The target was a fibronectin type III domain from a Paenibacillus larvae protein. Its site comprised several strands and an adjoining loop bearing aromatic and acidic side chains.

Target sequence: MTLKWTPYDFDEKQVEPNYNVYRDGVIAKGVHKPFTTIESLQPNTEYAFKVSAADDNWGDLQFSDEIKVKTK

Starting antibody Fv: VH: EVQLVESGGGVVQPGGSLRLSCAASGFTFSDYYMSWIRQAPGKGLEWVSGISRSGRYTYYRDSVKGRFTISRDNSRKTLYLQMNSLRAEDTAVYYCARSYEGSGGPSAFGYWGQGTTVTVSS VL: DIVMTQTPLSLPVTPGEPASISCRSNQDDVIFLFGNDVEWYLQKPGQSPRLLIYKTSNRASGVPDRFSGSGAGTDFTLRISRVEAEDVGVYYCMQEVAGIYTFGQGTKVDIK

Computed backbone of the complex, before any changes:
Amino acid sequence: MTLKWTPYDFDEKQVEPNYNVYRDGVIAKGVHKPFTTIESLQPNTEYAFKVSAADDNWGDLQFSDEIKVKTK
Amino acid sequence: EVQLVESGGGVVQPGGSLRLSCAASGFTFSDYYMSWIRQAPGKGLEWVSGISRSGRYTYYRDSVKGRFTISRDNSRKTLYLQMNSLRAEDTAVYYCARSYEGSGGPSAFGYWGQGTTVTVSS
Amino acid sequence: DIVMTQTPLSLPVTPGEPASISCRSNQDDVIFLFGNDVEWYLQKPGQSPRLLIYKTSNRASGVPDRFSGSGAGTDFTLRISRVEAEDVGVYYCMQEVAGIYTFGQGTKVDIK
């Protein structure tokens, strides 16, 4: 499953873009690009996803809305 | 009031290079995401590249990645596009465009220059 | 990559009548975590493009209220409630995904 989002405009002091990807309210992974692939999902299962822009210490700056999706 | 003026277009051979410039005035240049969009003769619009307010984050369509470099000089209120390894399919009018509202990320293109013409002759 | 398909590609219109243009994306297996939106532009003959609608349904400053946008998912529509002669030109839809923009092929609107 591929998730994509609009790149956040980080403060120029930020070293690199950081995003926390959440699955069902828990961090699944951190990434540097405005997209990721989530693997090992159960078929026909509902998951809730959201992403945050994160600072250089991986603290959340701004959250997306949460979206619920059902795998095939 | 908002003005974007492109320059640096011309005729080059395949494999050649050009540097486009876009002089901005009438707004706080550093507050806006900027892009280059092109239009080949008789064809539709094609986004080429974009750059964040500070210039730190850059974005490219796949067909120009590695050949073109977008940059900006906020103190001089100027957007640039360095085009290397030019090909016939790069022939187009190149527009400079500013985001509609001052924002932190990519958004709609609210203001456009008049364009500068690049011709890559074989 | 996203492909934005506009229909129709050519739209002859009679002034005073409504018109609409459709834009469809081919977004197989992509989930947007930030808004799934489309922008609309008009390029009048001999001019640079002009923003009409942003974020699917918002009119840009100075755009007449006869223009409206709607849509969700993969299907988006620009509507002109009563076409005027000044509305001739080529209309483009556009979408941003993960920092990459894609325009539709354009719809040429002409007075019949």
């Amino acid at each position: 499953m591929t998730l994509k989002w609009t790149p956040y405009d980080f403060d120029e002091k930020q070293v690199e873009p950081n995003y926390n990807v959440y699955r069902d309210g828990v961090i699944a992974k951190g990434v540097h690009k405005p997209f990721t692939t989530i693997e090992s999902l159960q078929p026909n299962t509902e998951y809730a996803f959201k992403v945050s822009a994160a600072d250089d210490n991986w603290g959340d700056l701004q959250f997306s809305d949460e979206i619920k999706v059902k795998t095939k | 009031e908002v003005q974007l003026v492109e320059s640096g277009g011309g005729v080059v051979q395949p494999g050649g290079s050009l540097r486009l410039s876009c002089a901005a005035s009438g707004f706080t240049f550093s507050d806006y995401y900027m892009s280059w969009i092109r239009q080949a003769p008789g064809k539709g619009l094609e986004w080429v590249s974009g750059i964040s307010r500070s210039g730190r984050y850059t974005y490219y369509r796949d067909s120009v990645k590695g050949r073109f470099t977008i940059s900006r000089d906020n103190s001089r209120k100027t957007l640039y596009l360095q085009m290397n390894s030019l090909r016939a399919e790069d022939t187009a009018v190149y527009y400079c465009a500013r985001s509609y509202e001052g924002s932190g990320g990519p958004s709609a293109f609210g203001y456009w220059g008049q364009g500068t013409t690049v011709t890559v002759s074989s | 990559d996203i492909v934005m398909t506009q229909t129709p590609l050519s739209l002859p219109v009679t002034p005073g009548e409504p018109a609409s243009i459709s834009c469809r994306s081919n977004q197989d297996d992509v989930i947007f975590l930030f808004g799934n939106d489309v922008e609309w532009y008009l390029q009048k003959p001999g001019q640079s493009p002009r923003l009409l609608i942003y974020k699917t349904s918002n009119r840009a400053s100075g755009v007449p209220d006869r223009f409206s946008g709607s849509g969700a998912g993969t299907d988006f529509t620009l509507r002109i409630s009563r076409v005027e002669a000044e509305d001739v030109g080529v209309y483009y839809c556009m979408q941003e995904v993960a920092g990459i923009y894609t325009f539709g092929q354009g719809t040429k609107v002409d007075i019949k």

Numbering is sequential along each chain; antibody residues are marked heavy or light, and unmarked residues belong to the target. Initially, the heavy chain gripped the loop around Asp9, while light CDR-L1 lay against the strands near Lys4 and Val51. All structures and effects on binding were computed, and none was tested experimentally.

## Step 1: light 31 and 32

Valine was put in place of light Ile31, which contacted Met1, Leu3, Ile67 and Val69, and glutamate in place of light Phe32, which grazed Lys4 and Ile67. The variant greatly underperformed the start in silico. It could not be placed reliably, perhaps because a shorter side chain and a charge suited this hydrophobic patch poorly.

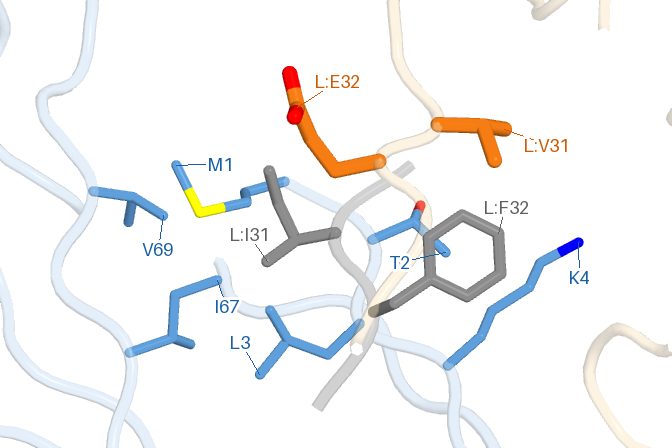
Light Val31 and Glu32 overlaid on the earlier pose near Leu3, Lys4 and Ile67, with old side chains gray, new ones orange and target residues blue. In every panel, a dashed line is a polar contact in that particular model; some don't hold up in repeat predictions, and the text doesn't count them.

## Step 2: heavy 52, light 99

Valine in place of heavy Ser52 accompanied asparagine in place of light Gly99; the originals brushed Asp9 and Pro7, respectively. The calculation strongly disfavored the pair. No dependable complex emerged, possibly for lack of room beside the loop.

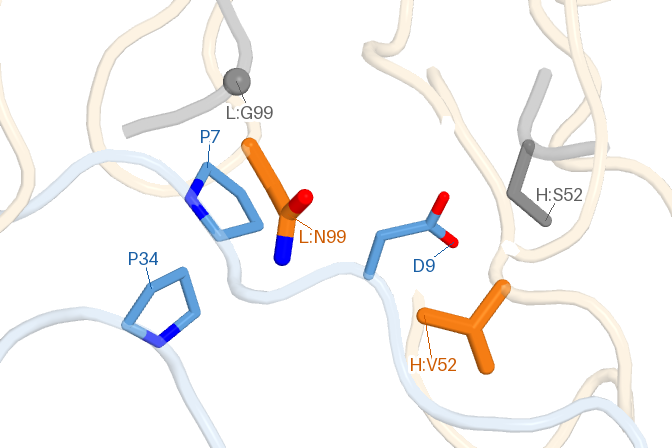
Heavy Val52 and light Asn99 with Pro7, Asp9 and Pro34.

## Step 3: heavy 104 and 105

Histidine went in place of heavy Gly104, whose backbone bonded to that of Asp9, and glutamine in place of heavy Gly105, which skimmed Pro7 and Asp9. This variant outperformed the start in silico and became the running best. Heavy His104 kept the bond and reached Tyr8, while heavy Gln105 met Thr6, apparently covering surface that glycines could not.

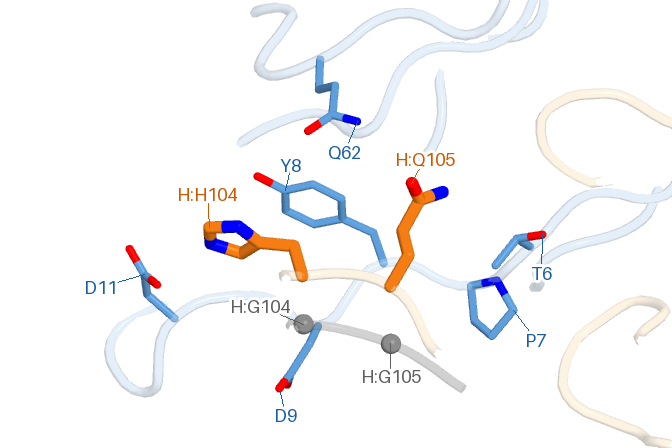
Heavy His104 and Gln105 with Thr6, Tyr8 and Asp9.

## Step 4: heavy 104, light 34

Phenylalanine was tried in place of heavy His104, beside Tyr8 and Asp9, with serine in place of light Phe34, which touched Trp5, Phe63 and Ser64. By the score, the result was far inferior to the running best. Its placement was uncertain; removing a ring from an aromatic pocket plausibly contributed.

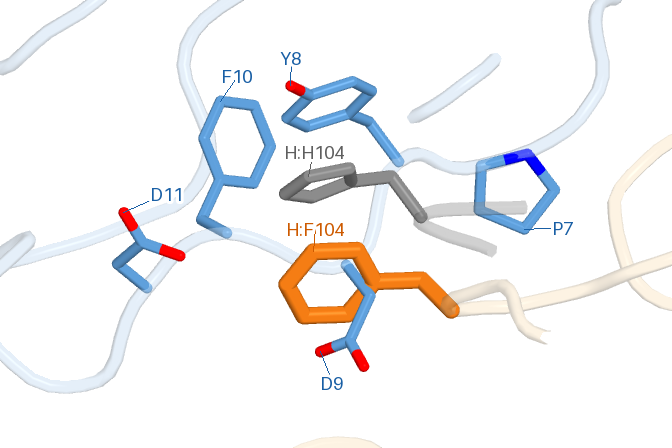
Heavy Phe104 overlaid on the earlier pose near Tyr8 and Asp9.

## Step 5: light 32 and 34

The edits were leucine in place of light Phe32, marginal to Lys4 and Ile67, and tryptophan in place of light Phe34, against Trp5, Phe63 and Ser64. The calculation favored them, and both were carried forward. Light Leu32 stayed peripheral, but light Trp34 added Val51, Ser52, Ala53, Gln62 and a hydrogen bond to Thr6, suggesting that the larger ring filled the pocket better.

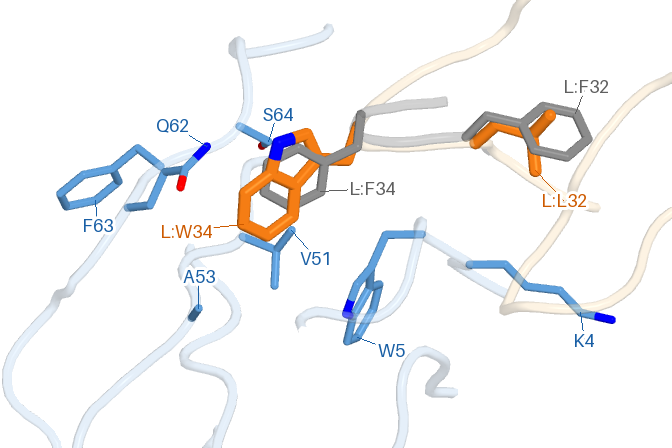
Light Leu32 and Trp34 with Trp5, Val51, Ala53 and Phe63.

## Step 6: heavy 53 and 104

Lysine in place of heavy Arg53, which held Asp9 by a salt bridge and hydrogen bonds, was paired with phenylalanine in place of heavy His104, next to Tyr8. The design fell far below the running best in silico. Heavy Phe104 preserved histidine's contacts, whereas heavy Lys53 merely touched Asp9, hinting that charge alone could not substitute for arginine's branched donor group.

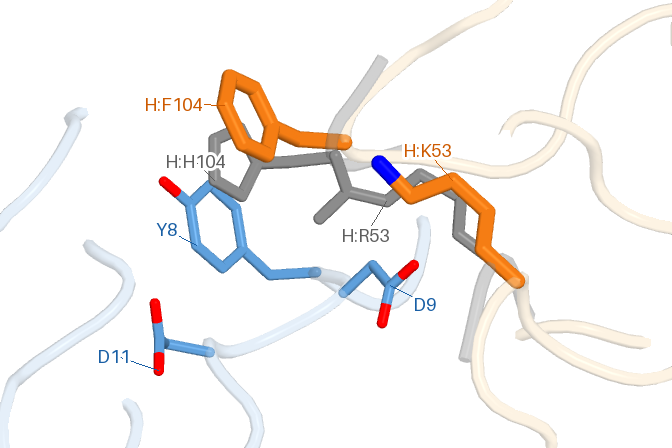
Heavy Lys53 and Phe104 with Tyr8, Asp9 and Asp11.

## Step 7: heavy 105, light 96

Histidine was placed in the position of heavy Gln105, and leucine in that of light Glu96; both originals hydrogen-bonded to Thr6, and the glutamine also touched Tyr8. The pair was heavily disfavored by the calculation. Heavy His105 retained only Tyr8, and light Leu96 touched Thr6 without bonding. New backbone bonds from CDR-L1 to Thr6 apparently did not compensate.

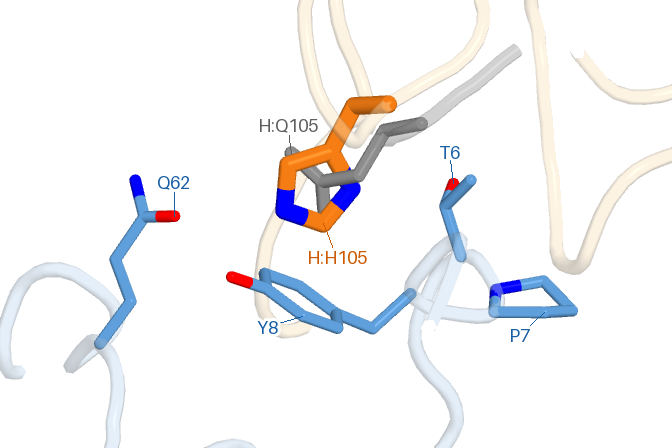
Heavy His105 with Thr6, Tyr8 and Gln62.

## Step 8: heavy 33 and 104

This step set asparagine in place of heavy Tyr33, which rested on Asp9, and lysine in place of heavy His104, which touched Tyr8 and bonded to Asp9. It proved far inferior by the score. Heavy Asn33 lost contact, heavy Lys104 lacked the backbone bond, and heavy Arg53 loosened, so a disrupted enclosure of Asp9 was the likely cause.

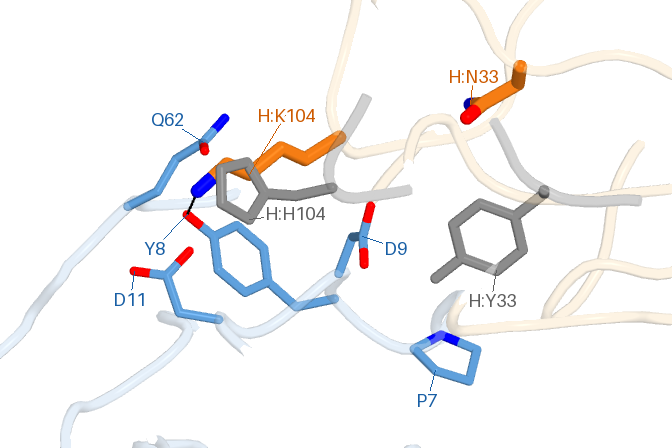
Heavy Asn33 and Lys104 with Tyr8 and Asp9.

## Step 9: heavy 56 and 59

Proline went in place of heavy Arg56, which bonded to the backbone of Asp11, Glu12, Gln14 and Val15, and aspartate in place of heavy Tyr59, which lay against Pro7. The variant underperformed badly in silico. No trustworthy arrangement was found; proline cannot donate hydrogen bonds, and aspartate may have been repelled by the acidic loop.

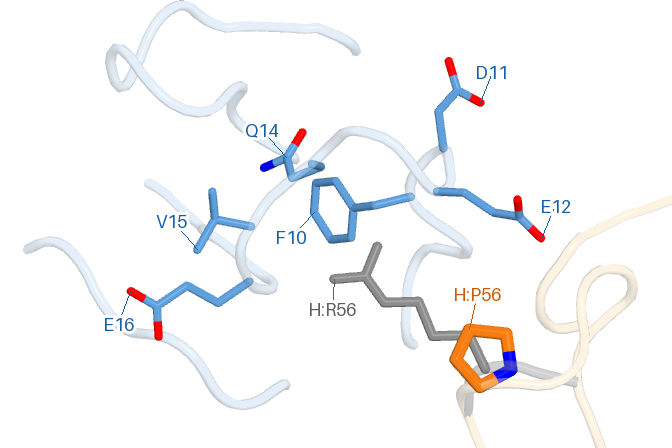
Heavy Pro56 overlaid on the earlier pose near Asp11, Glu12, Gln14 and Val15.

## Step 10: heavy 105, light 98

Leucine in place of heavy Gln105, which contacted Thr6 and Tyr8, came with threonine in place of light Ala98, which touched Pro34. Superior by the score, this became the running best. Heavy Leu105 covered both residues without glutamine's hydrogen bond, and light Thr98 added Lys4. Close fit seemingly mattered more than that bond, though neither edit was isolated.

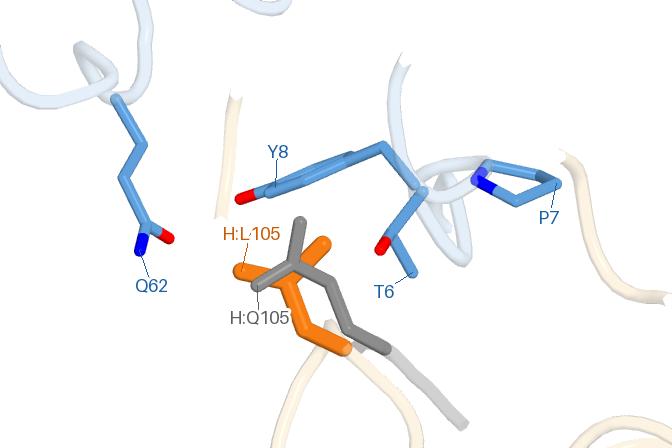
Heavy Leu105 with Thr6, Tyr8 and Gln62.

## Step 11: heavy 33 and 105

Lysine was introduced in place of heavy Tyr33, beside Asp9, and histidine in place of heavy Leu105, over Thr6 and Tyr8. The calculation disfavored this by a wide margin. Heavy Lys33 only grazed the loop, and heavy His105 traded Thr6 for a bond to Gln62, probably leaving the loop less well covered.

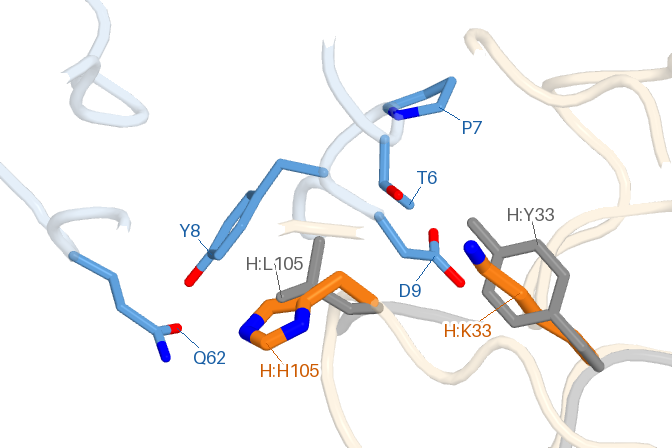
Heavy Lys33 and His105 with Tyr8, Asp9 and Gln62.

## Step 12: heavy 33 and 56

Arginine in place of heavy Tyr33, on Asp9, was combined with glutamate in place of heavy Arg56, the backbone partner of Asp11, Glu12, Gln14 and Val15. The combination underperformed in silico. The antibody shifted and heavy Arg33 formed a salt bridge with Asp9, but heavy Glu56 disengaged, perhaps repelled by the loop's negative charge.

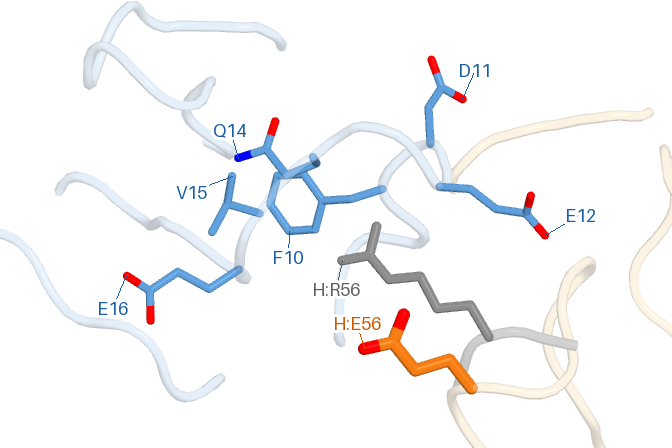
Heavy Glu56 with Asp11, Glu12, Gln14 and Val15.

## Step 13: heavy 53, light 99

Tyrosine went in place of heavy Arg53, the salt-bridge partner of Asp9, and aspartate in place of light Gly99, which brushed Pro7. The score marked the variant as greatly inferior. The model settled on no reliable complex, plausibly because the edits removed a positive charge and added a negative one near an acidic loop.

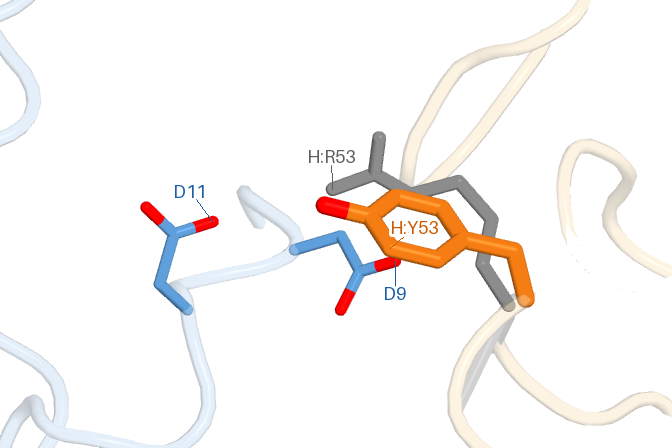
Heavy Tyr53 overlaid on the earlier pose near Asp9 and Asp11.

## Step 14: heavy 59, light 33

Proline was tried in place of heavy Tyr59, on Pro7, and valine in place of light Leu33, which nestled among Leu3, Trp5, Phe49, Lys50, Val51 and Ile67 and bonded to the Lys4 backbone. The calculation disfavored the pair. Light Val33 moved to Asp65, heavy Pro59 lost contact, and heavy Arg56 shed backbone bonds; these losses may have outweighed a new contact between light Leu32 and Leu3.

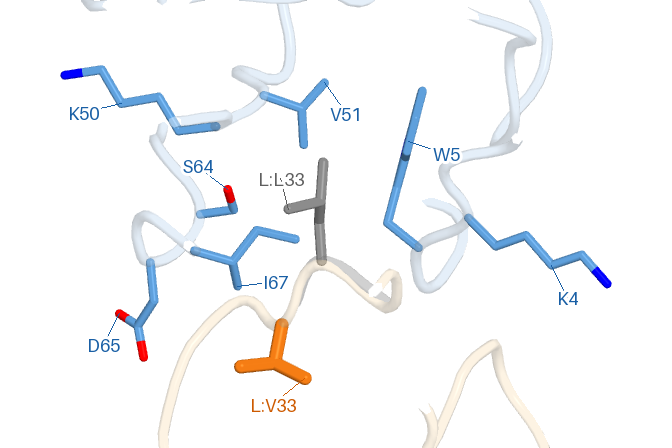
Light Val33 with Trp5, Val51 and Asp65.

## Step 15: light 30 and 33

Alanine in place of light Val30, which touched Lys4, accompanied methionine in place of light Leu33, from the pocket around Trp5 and Val51. The variant outperformed the running best in silico and replaced it. The complex rearranged: light Ala30 bonded to the Lys4 backbone, light Met33 to that of Asp65, and light Leu32 took over the pocket. Heavy Arg53 gained Asp11 as heavy Arg56 let go. Any benefit probably came from this new register, with the pocket still filled.

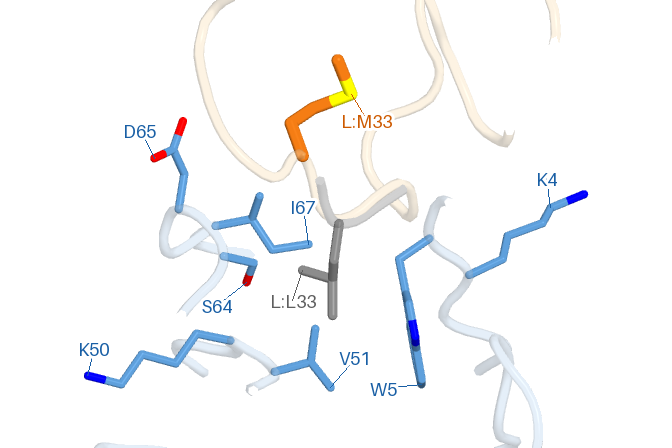
Light Met33 with Trp5, Val51 and Asp65.

## Step 16: heavy 33 and 53

Tryptophan went in place of heavy Tyr33, against Asp9, and proline in place of heavy Arg53, which bridged Asp9 and Asp11. The result was inferior by the score. Both newcomers only skimmed Asp9, and the lost salt bridges offered a likely explanation.

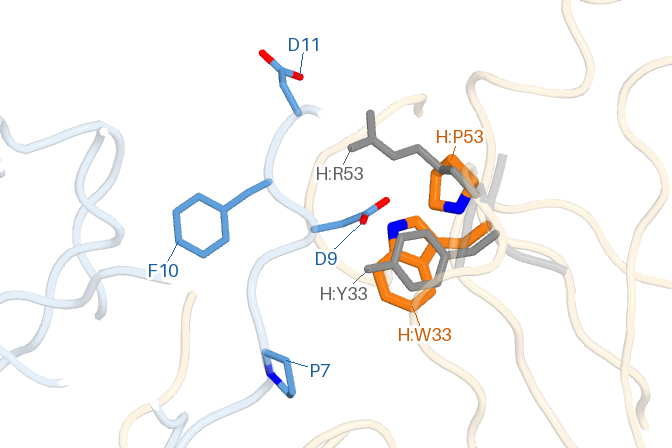
Heavy Trp33 and Pro53 with Asp9 and Asp11.

## Step 17: heavy 106, light 32

Arginine in place of heavy Pro106, which touched Thr6, was joined by glycine in place of light Leu32, now the occupant of the Val51 pocket. In silico, the design underperformed severely. It had no dependable placement, consistent with an emptied pocket, although the bulky arginine could also have interfered.

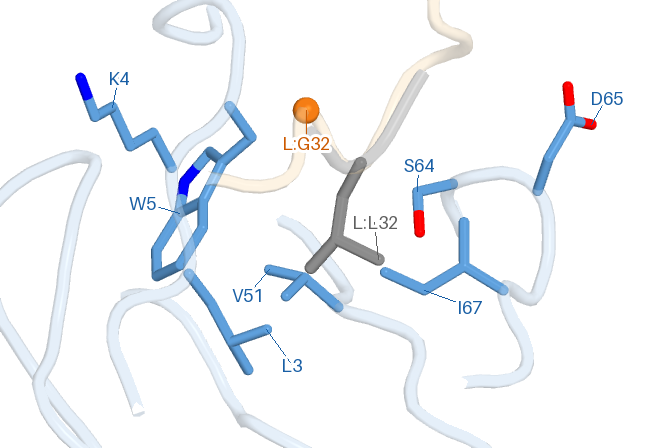
Light Gly32 with Leu3, Trp5, Val51 and Ile67.

## Step 18: heavy 54, light 35

Phenylalanine was put in place of heavy Ser54, which grazed Asp9 and Glu12, and valine in place of light Gly35, which grazed Asp65. The calculation strongly disfavored them. Heavy Phe54 found no lasting partner, light Val35 remained marginal, and heavy Arg53 lost part of its hold on Asp9. These contacts explained the large decline only partly.

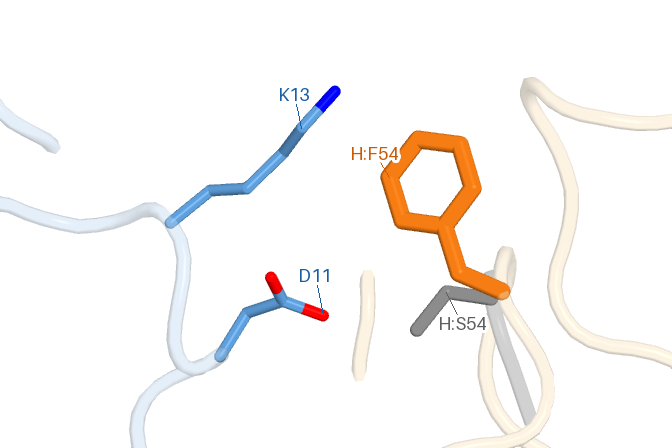
Heavy Phe54 near Asp11 and Lys13, with the earlier binder overlaid on the new pose.

## What the predictions favored

The overall best was the design from step 15, far superior to the start by the score and with a confidently modelled interface. It carried heavy His104 and Leu105 with light Ala30, Leu32, Met33, Trp34 and Thr98.

Final sequence: VH: EVQLVESGGGVVQPGGSLRLSCAASGFTFSDYYMSWIRQAPGKGLEWVSGISRSGRYTYYRDSVKGRFTISRDNSRKTLYLQMNSLRAEDTAVYYCARSYEGSHLPSAFGYWGQGTTVTVSS VL: DIVMTQTPLSLPVTPGEPASISCRSNQDDAILMWGNDVEWYLQKPGQSPRLLIYKTSNRASGVPDRFSGSGAGTDFTLRISRVEAEDVGVYYCMQEVTGIYTFGQGTKVDIK

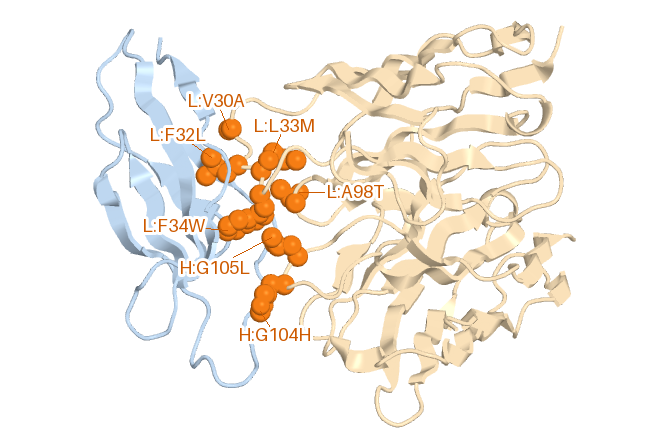
The final complex, with the target pale blue, the binder pale orange and side chains differing from the start as orange spheres.

On the strands, the predictions favored a leucine in the pocket around Leu3, Trp5 and Val51, finally supplied by light position 32, and a large aromatic at light 34, reaching from Trp5 to Phe63. Backbone bonds from CDR-L1 to Lys4 and Asp65 flanked these anchors.

At the acidic loop, they favored arginine at heavy 53 for Asp9 and Asp11, tyrosines at heavy 33 and 59, histidine and leucine at heavy 104 and 105 over Tyr8, and a hydrogen-bond acceptor at light 96 for Thr6. Because edits came in pairs, these individual preferences remained inferences. The changes to avoid, by the same predictions, were stripping the hydrophobic anchors, disturbing the enclosure of Asp9, adding negative charge near the loop, and enlarging the small residues at heavy 52 and 54 or light 35 and 99.